Side-chain swaps in a minibinder against an ArsR family regulator

The target was an ArsR family transcriptional regulator from Methanomassiliicoccales, possibly a single domain of the protein. Its site combined an exposed strand edge, the neighbouring helices and the end of the chain.

Target sequence: MDARSISRVMNDDYCARMLVWAMEAPRTVAEMSNSLGIPISACYNRVHLLEGLDLMECVERRRSPSGKFIMVYSSRIRKATIFVDRGAMRVRLELNDGKVEDLPLLDADELL

Starting binder, 66 residues: MVEVTIMREDSRELLLAVMRVVRELEEIAADPRLGRAEARRLWEQGKRELAELNAQLEEEARRRAQ

Predicted starting complex, target first:
Amino acid sequence: MDARSISRVMNDDYCARMLVWAMEAPRTVAEMSNSLGIPISACYNRVHLLEGLDLMECVERRRSPSGKFIMVYSSRIRKATIFVDRGAMRVRLELNDGKVEDLPLLDADELL
Amino acid sequence: MVEVTIMREDSRELLLAVMRVVRELEEIAADPRLGRAEARRLWEQGKRELAELNAQLEEEARRRAQ
């Protein structure tokens, strides 16, 4: 996993909301779009990005009435701890397989 | 330092509230129009909000365990 890429997606509002929503239960892209009020094309873009970073995974493939496969995704994040001090923010992600990632999100010490 | 932990079993509303405050903190740090004193006040307010949300998350977790 690339820490810079993971930090970027954790700062993307759509990605963060989709990851949290799919923590609770597996979701299709359409379900995420409808429930979160995010345009469907943006959800597809983010799902592919998150899947490439191993933060989201396809856990089921459903056949639609048209014969296409509909992918069902789950967040791989089991737990996230957010740390905020005077001018820095970081996150510790614990994934479903027990893997732990510690990531800086923001360092604003010089500004604050 | 403030720590807030979110996990799969937490209520949807609290999970989203935590993410909203995190986004607000990011916006405060990135806003060139805020003066340093104002940015610091808002940052410290955001930390207090996260601490309050974490207390609510912990209480909900205690209720689930009973």

All structures and binding outcomes here came from a prediction model, and none was measured.

The binder's strand paired with target Ala80, Ile82 and Val84. Its first helix lay across target Val20, Trp21 and Met89, and its second reached the loop around target Arg86. Each mutant was made from, and compared with, the best design so far, called the reference.

The first mutant was Val4Met/Arg40Tyr. Binder Val4 had backbone hydrogen bonding and side-chain contact with target Ile82, while Arg40, on the second helix, lay against the like-charged target Arg86. Predicted affinity fell, and the starting design remained the reference. Tyr40 still touched Arg86, but Met4 kept only the backbone pairing. Losing a strand-friendly valine may have outweighed the relief of charge repulsion, though the swaps were not separated.

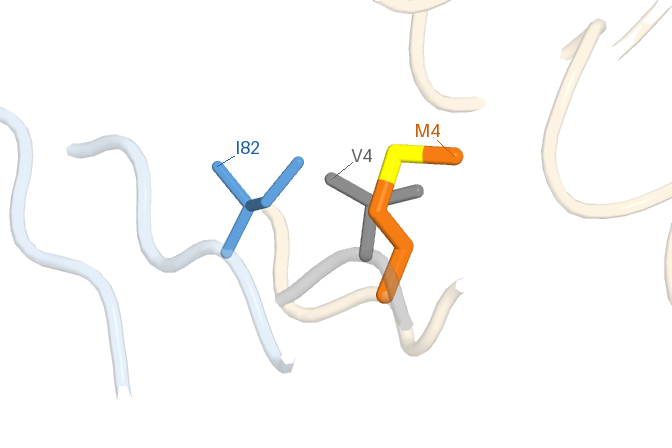
Val4Met beside target Ile82, with the old side chain gray, the new one orange and target residues blue. In every panel, a dashed line is a polar contact in that particular model; only those that persist from model to model count as bonds in the text.

Arg12Glu/Leu15Lys altered the first helix, where Arg12 touched target Trp21 near the positive Arg27, and Leu15 only grazed target Val20. The modelled interaction got stronger, and this mutant became the reference. Glu12 formed a salt bridge with Arg27, although it now sat near the negative target Glu24. Lys15 lay against target Val20 and Met23. Either swap could have been responsible.

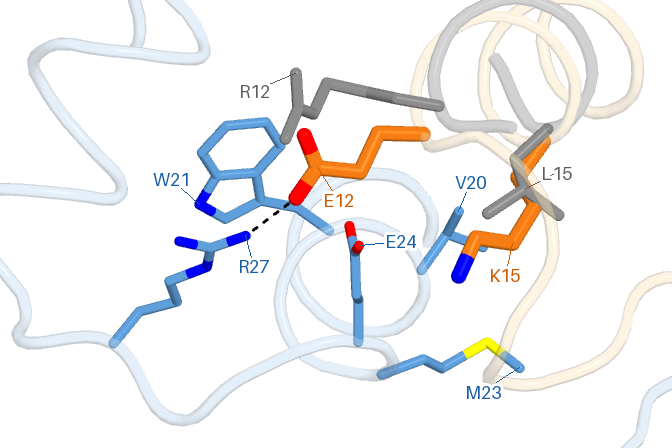
Arg12Glu/Leu15Lys with target Val20, Trp21, Met23, Glu24 and Arg27.

Met7Glu replaced a strand residue that rested on target Lys79. The mutant was level with the reference by the score and was not kept. Glu7 touched the same lysine without forming a salt bridge, so the complementary charge apparently added little.

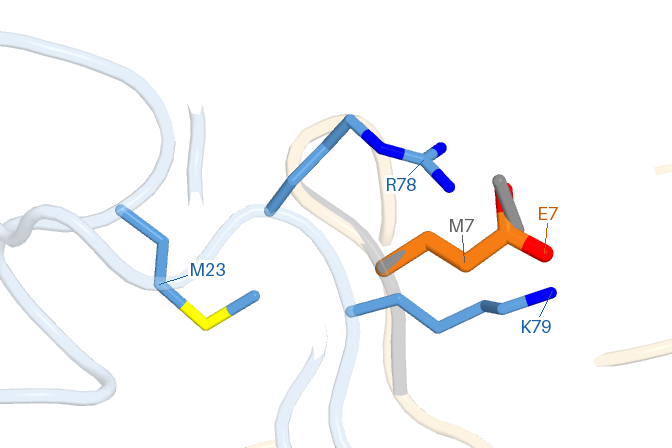
Met7Glu with target Met23, Arg78 and Lys79.

Glu12Met removed the binder's acid from beside target Trp21, Glu24 and Arg27. Predicted affinity held steady, leaving the reference in place. Met12 touched target Val20, Trp21 and Glu24. The salt bridge and the repulsion had gone together and may have cancelled out.

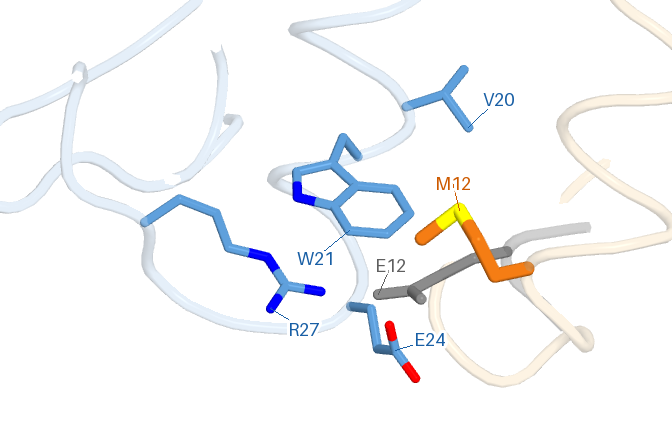
Glu12Met with target Val20, Trp21, Glu24 and Arg27.

In Arg8Pro/Arg36Gln, both swaps took away arginines. Arg8, in the loop after the strand, touched target Met23 and paired with the backbone of target Arg78. Arg36, on the second helix, contacted target Leu111 and hydrogen-bonded to the backbone of Leu112. The modelled interaction was about as strong as before, and the reference stayed. Pro8 lay against Met23 and Arg78 without the backbone bond, and Gln36 merely brushed the leucines. These outlying bonds seemed dispensable, or were offset by new contacts with target Arg86.

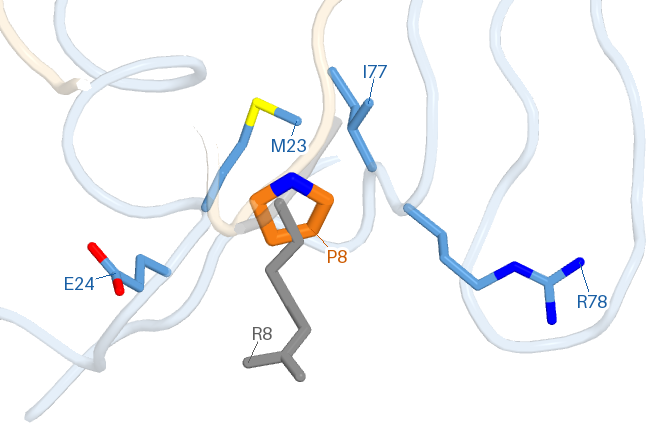
Arg8Pro with target Met23, Glu24, Ile77 and Arg78.

Lys15Glu reversed the charge of the helix residue lying on target Val20 and Met23. The mutant was far inferior by the score and was dropped. The model could not place it reliably, leaving no contacts to interpret. A carboxylate may have been poorly tolerated beside this nonpolar patch, with target Glu24 nearby.

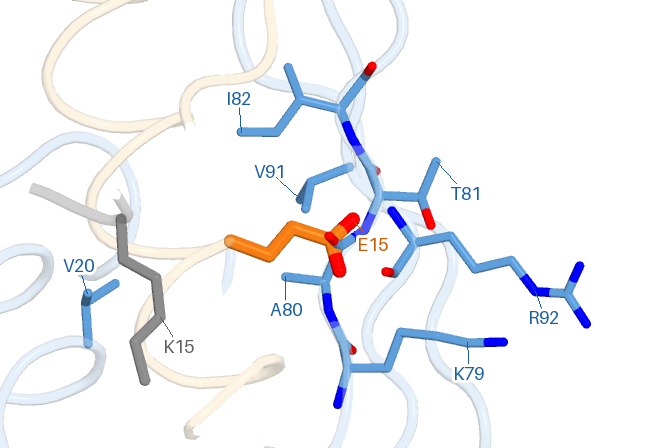
Lys15Glu overlaid on the reference pose, with target Val20, Lys79, Ala80, Thr81, Ile82, Val91 and Arg92.

Val4Tyr/Val18Leu enlarged two binder residues near target Ile82, which Val4 contacted directly and Val18, on the first helix, hardly reached. Predicted affinity fell, so neither swap was carried forward. Tyr4 kept the backbone pairing, but its ring met target Val84 instead, and Leu18 gained nothing. Binder Ile6 lost side-chain contact with target Ala80, and Leu25 with Val84. The combined bulk may have disturbed the fit along the strand.

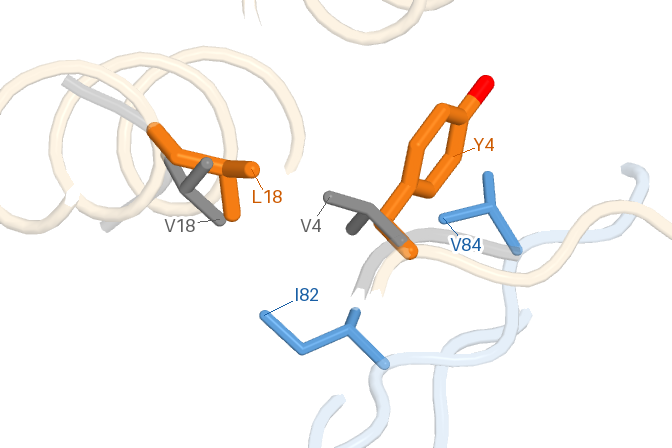
Val4Tyr/Val18Leu with target Ile82 and Val84.

Leu50Lys put a charge on the second helix, where the leucine touched target Val84. The modelled interaction got much weaker, and the swap was discarded. No dependable binding geometry emerged. Lysine may have been costly to bury there, or may have disrupted the binder's own core.

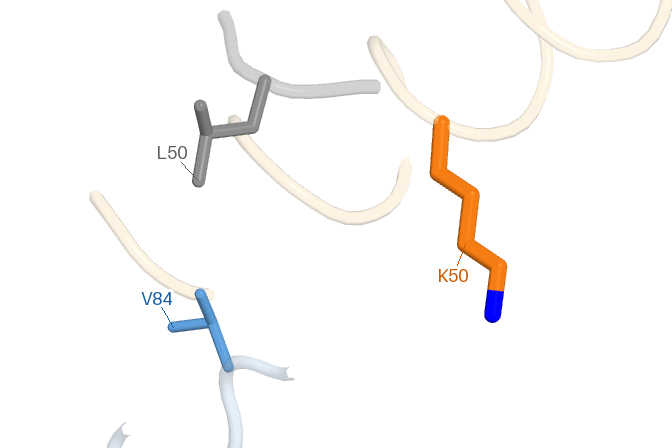
Leu50Lys overlaid on the reference pose, with target Val84.

Glu3Met changed a strand residue lying across target Thr81 and Phe83. Predicted affinity was essentially unchanged, and Glu3 was retained. Methionine touched the same residues, suggesting that a long side chain served here with or without a charge.

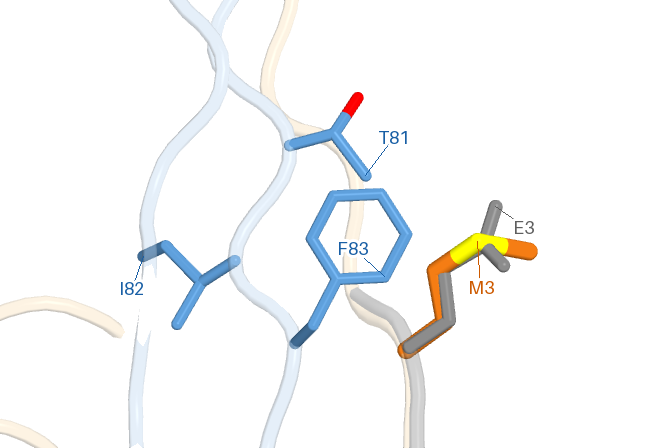
Glu3Met with target Thr81, Ile82 and Phe83.

Met7Ile/Leu16Val introduced two beta-branched residues. Met7 had rested on target Lys79, and Leu16, on the first helix, on target Arg17, Val20 and Leu36. Predicted affinity fell sharply, and the reference stood. Ile7 kept the lysine contact, whereas Val16 lost the leucine's partners and touched target Trp21 instead. Binder Lys15 also left Val20. This pointed toward the shorter, less helix-friendly valine, though it was not tested alone.

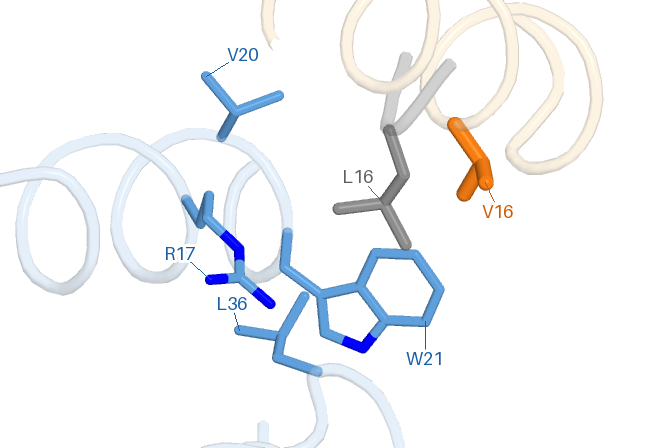
Leu16Val with target Arg17, Val20, Trp21 and Leu36.

Lys15Ser shortened the binder side chain that covered target Val20 and Met23. The mutant tied with the reference by the score and was set aside. Ser15 scarcely reached Val20, while binder Ile6 picked up Met23. The lysine's contacts thus appeared replaceable, and the glutamate result more likely reflected the arrival of negative charge.

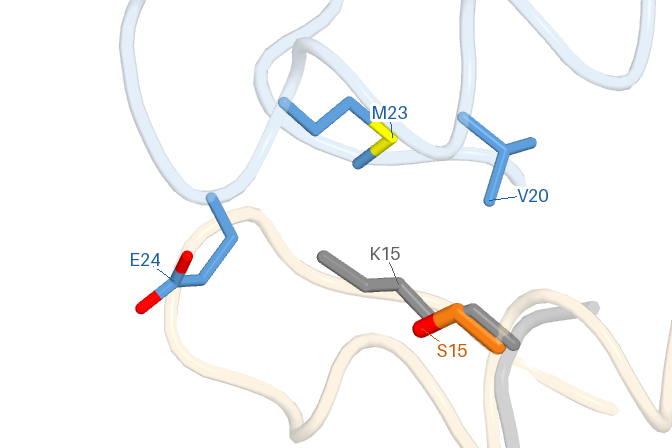
Lys15Ser with target Val20, Met23 and Glu24.

Glu26Gln neutralised a first-helix residue that touched target Met89. The modelled interaction neither strengthened nor weakened appreciably, so the reference was unchanged. Gln26 hydrogen-bonded to the side chain and backbone of target Ser7 and contacted Asn11 as well as Met89. The new bonds may only have repaid the cost of displacing water.

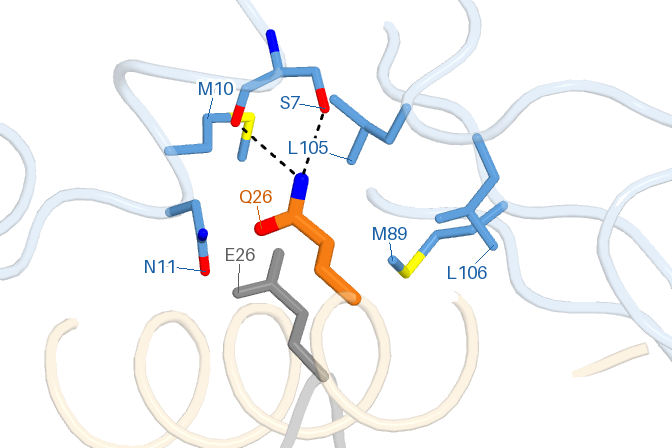
Glu26Gln with target Ser7, Met10, Asn11, Met89, Leu105 and Leu106.

Leu25Lys replaced the adjacent helix residue, which lay on target Val84 and Met89. Predicted affinity stayed about the same, and the leucine was kept. Lys25 held both contacts, probably through its hydrocarbon stem, with the charged tip presumably free to reach water.

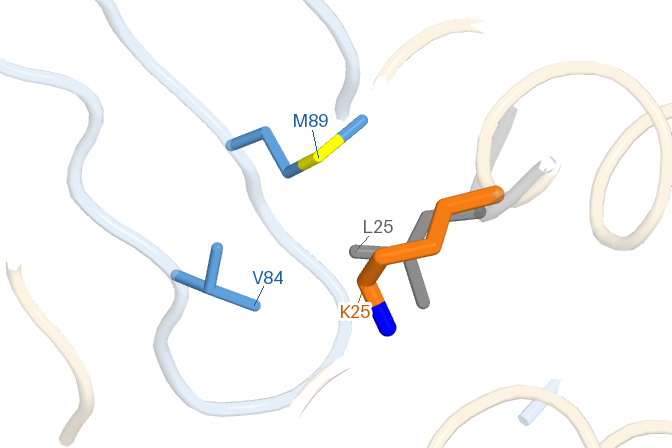
Leu25Lys with target Val84 and Met89.

Val4Asn placed a small polar residue where the binder's strand paired with and leaned on target Ile82. It was far inferior by the score and went no further. The complex could not be modelled with confidence. Asparagine favors strands much less than valine and suits nonpolar neighbours poorly. Together with the methionine and tyrosine mutants, this suggested a preference for a compact, branched hydrophobe.

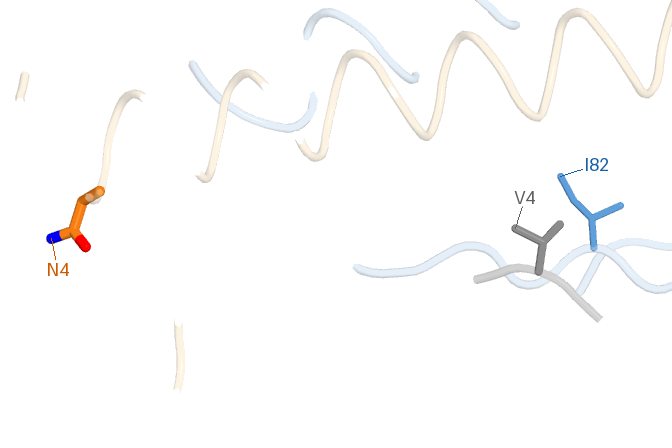
Val4Asn overlaid on the reference pose, with target Ile82.

Glu12Arg restored the starting residue in place of the glutamate, which touched target Trp21 between Glu24 and Arg27. Predicted affinity showed no real change, and the reference kept Glu12. Arg12 bridged to Glu24 and faced Arg27, trading one attraction and repulsion for another. Since this mutant differed from the start only by Leu15Lys, that swap probably accounted for the earlier gain. Given the serine result, removing the leucine may have mattered more than adding lysine.

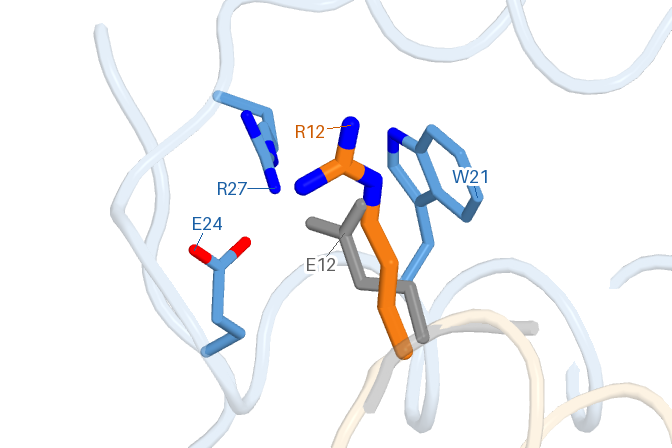
Glu12Arg with target Trp21, Glu24 and Arg27.

Glu26Tyr put an aromatic ring on the first helix, where the glutamate touched target Met89. Predicted affinity rose, and the mutant became the reference. Tyr26 hydrogen-bonded to the side chain and backbone of target Ser7 and lay against Asn11, Met89 and Leu106. Binder Met19 gained target Met10 and Ala16, while Glu12 lost its salt bridge and Val4 its side-chain contact with Ile82. Glutamine had bonded to Ser7 without benefit, so the ring's larger nonpolar surface was the likelier cause.

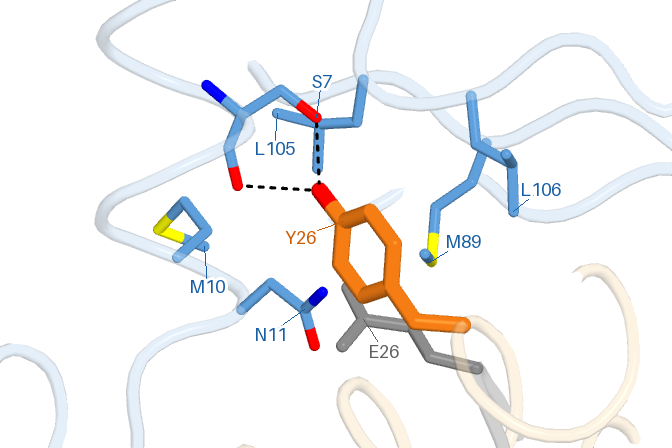
Glu26Tyr with target Ser7, Met10, Asn11, Met89, Leu105 and Leu106.

Ile6Thr/Glu12Asp was made on this new reference. Binder Ile6 paired with the backbone of target Ala80 and touched its side chain, while Glu12 sat near target Glu24. The modelled interaction became far weaker, and both swaps were dropped. No trustworthy complex was obtained. Position 12 had accepted varied residues, making the lost hydrophobic bulk at 6 the likelier cause, although aspartate could also have destabilised the helix.

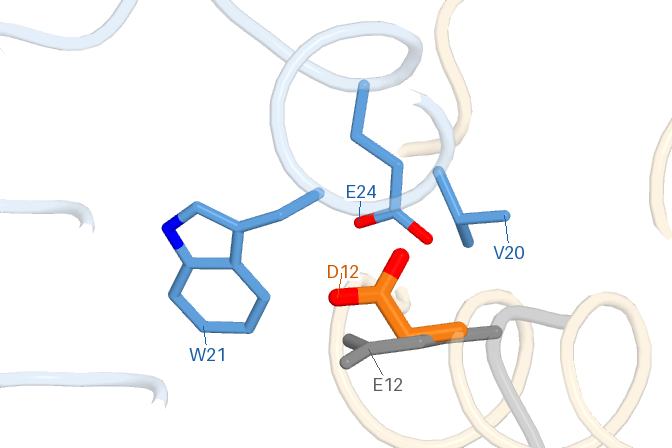
Glu12Asp overlaid on the reference pose, with target Val20, Trp21 and Glu24.

Glu12Arg was then tried with Tyr26 present, again replacing the acid near target Glu24. The mutant was comparable to the reference by the score and was not adopted. Arg12 touched target Trp21 and bridged to Glu24, but its proximity to Arg27 probably offset this.

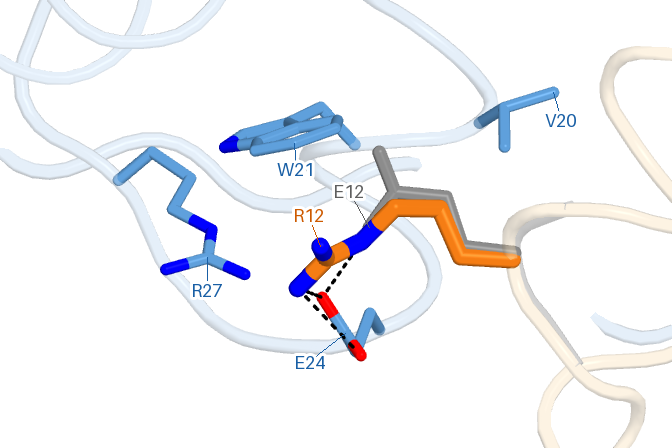
Glu12Arg with target Val20, Trp21, Glu24 and Arg27.

The best design overall was Arg12Glu/Leu15Lys/Glu26Tyr. Its predicted affinity was far above that of the start, and its interface was modelled with confidence.

Final sequence: MVEVTIMREDSEELKLAVMRVVRELYEIAADPRLGRAEARRLWEQGKRELAELNAQLEEEARRRAQ

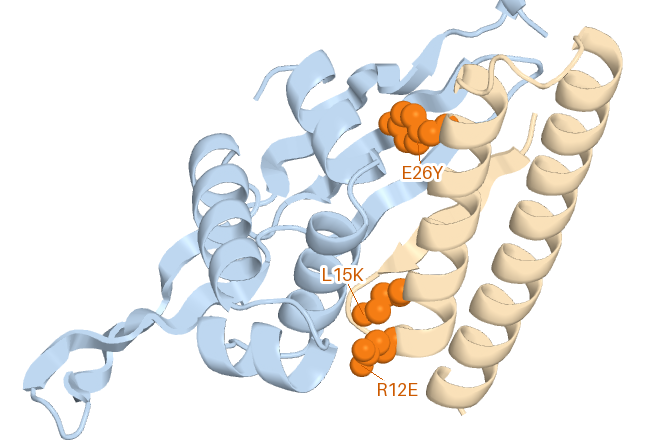
The final complex, with the target pale blue, the binder pale orange and the side chains that differ from the start as orange spheres.

The predictions favored a binder strand paired with target Ala80, Ile82 and Val84, with valine at binder position 4 and, less certainly, isoleucine at 6. On the helices they favored tyrosine at 26, between target Ser7, Met89 and Leu106, leucine at 50 against target Val84, and probably leucine at 16 against target Arg17 and Val20. Lysine or serine suited position 15. Binder Trp43 on the target's Arg86 loop and Arg23 bridging to target Asp13 also formed part of the interface, but were never varied.

Positions 3, 7, 12 and 25 tolerated changes of charge, and extra polar bonds alone brought no predicted gain. The predictions argued against glutamate at 15, lysine at 50 and asparagine at 4. Paired swaps also cautioned against larger residues at 4, valine at 16 and threonine at 6.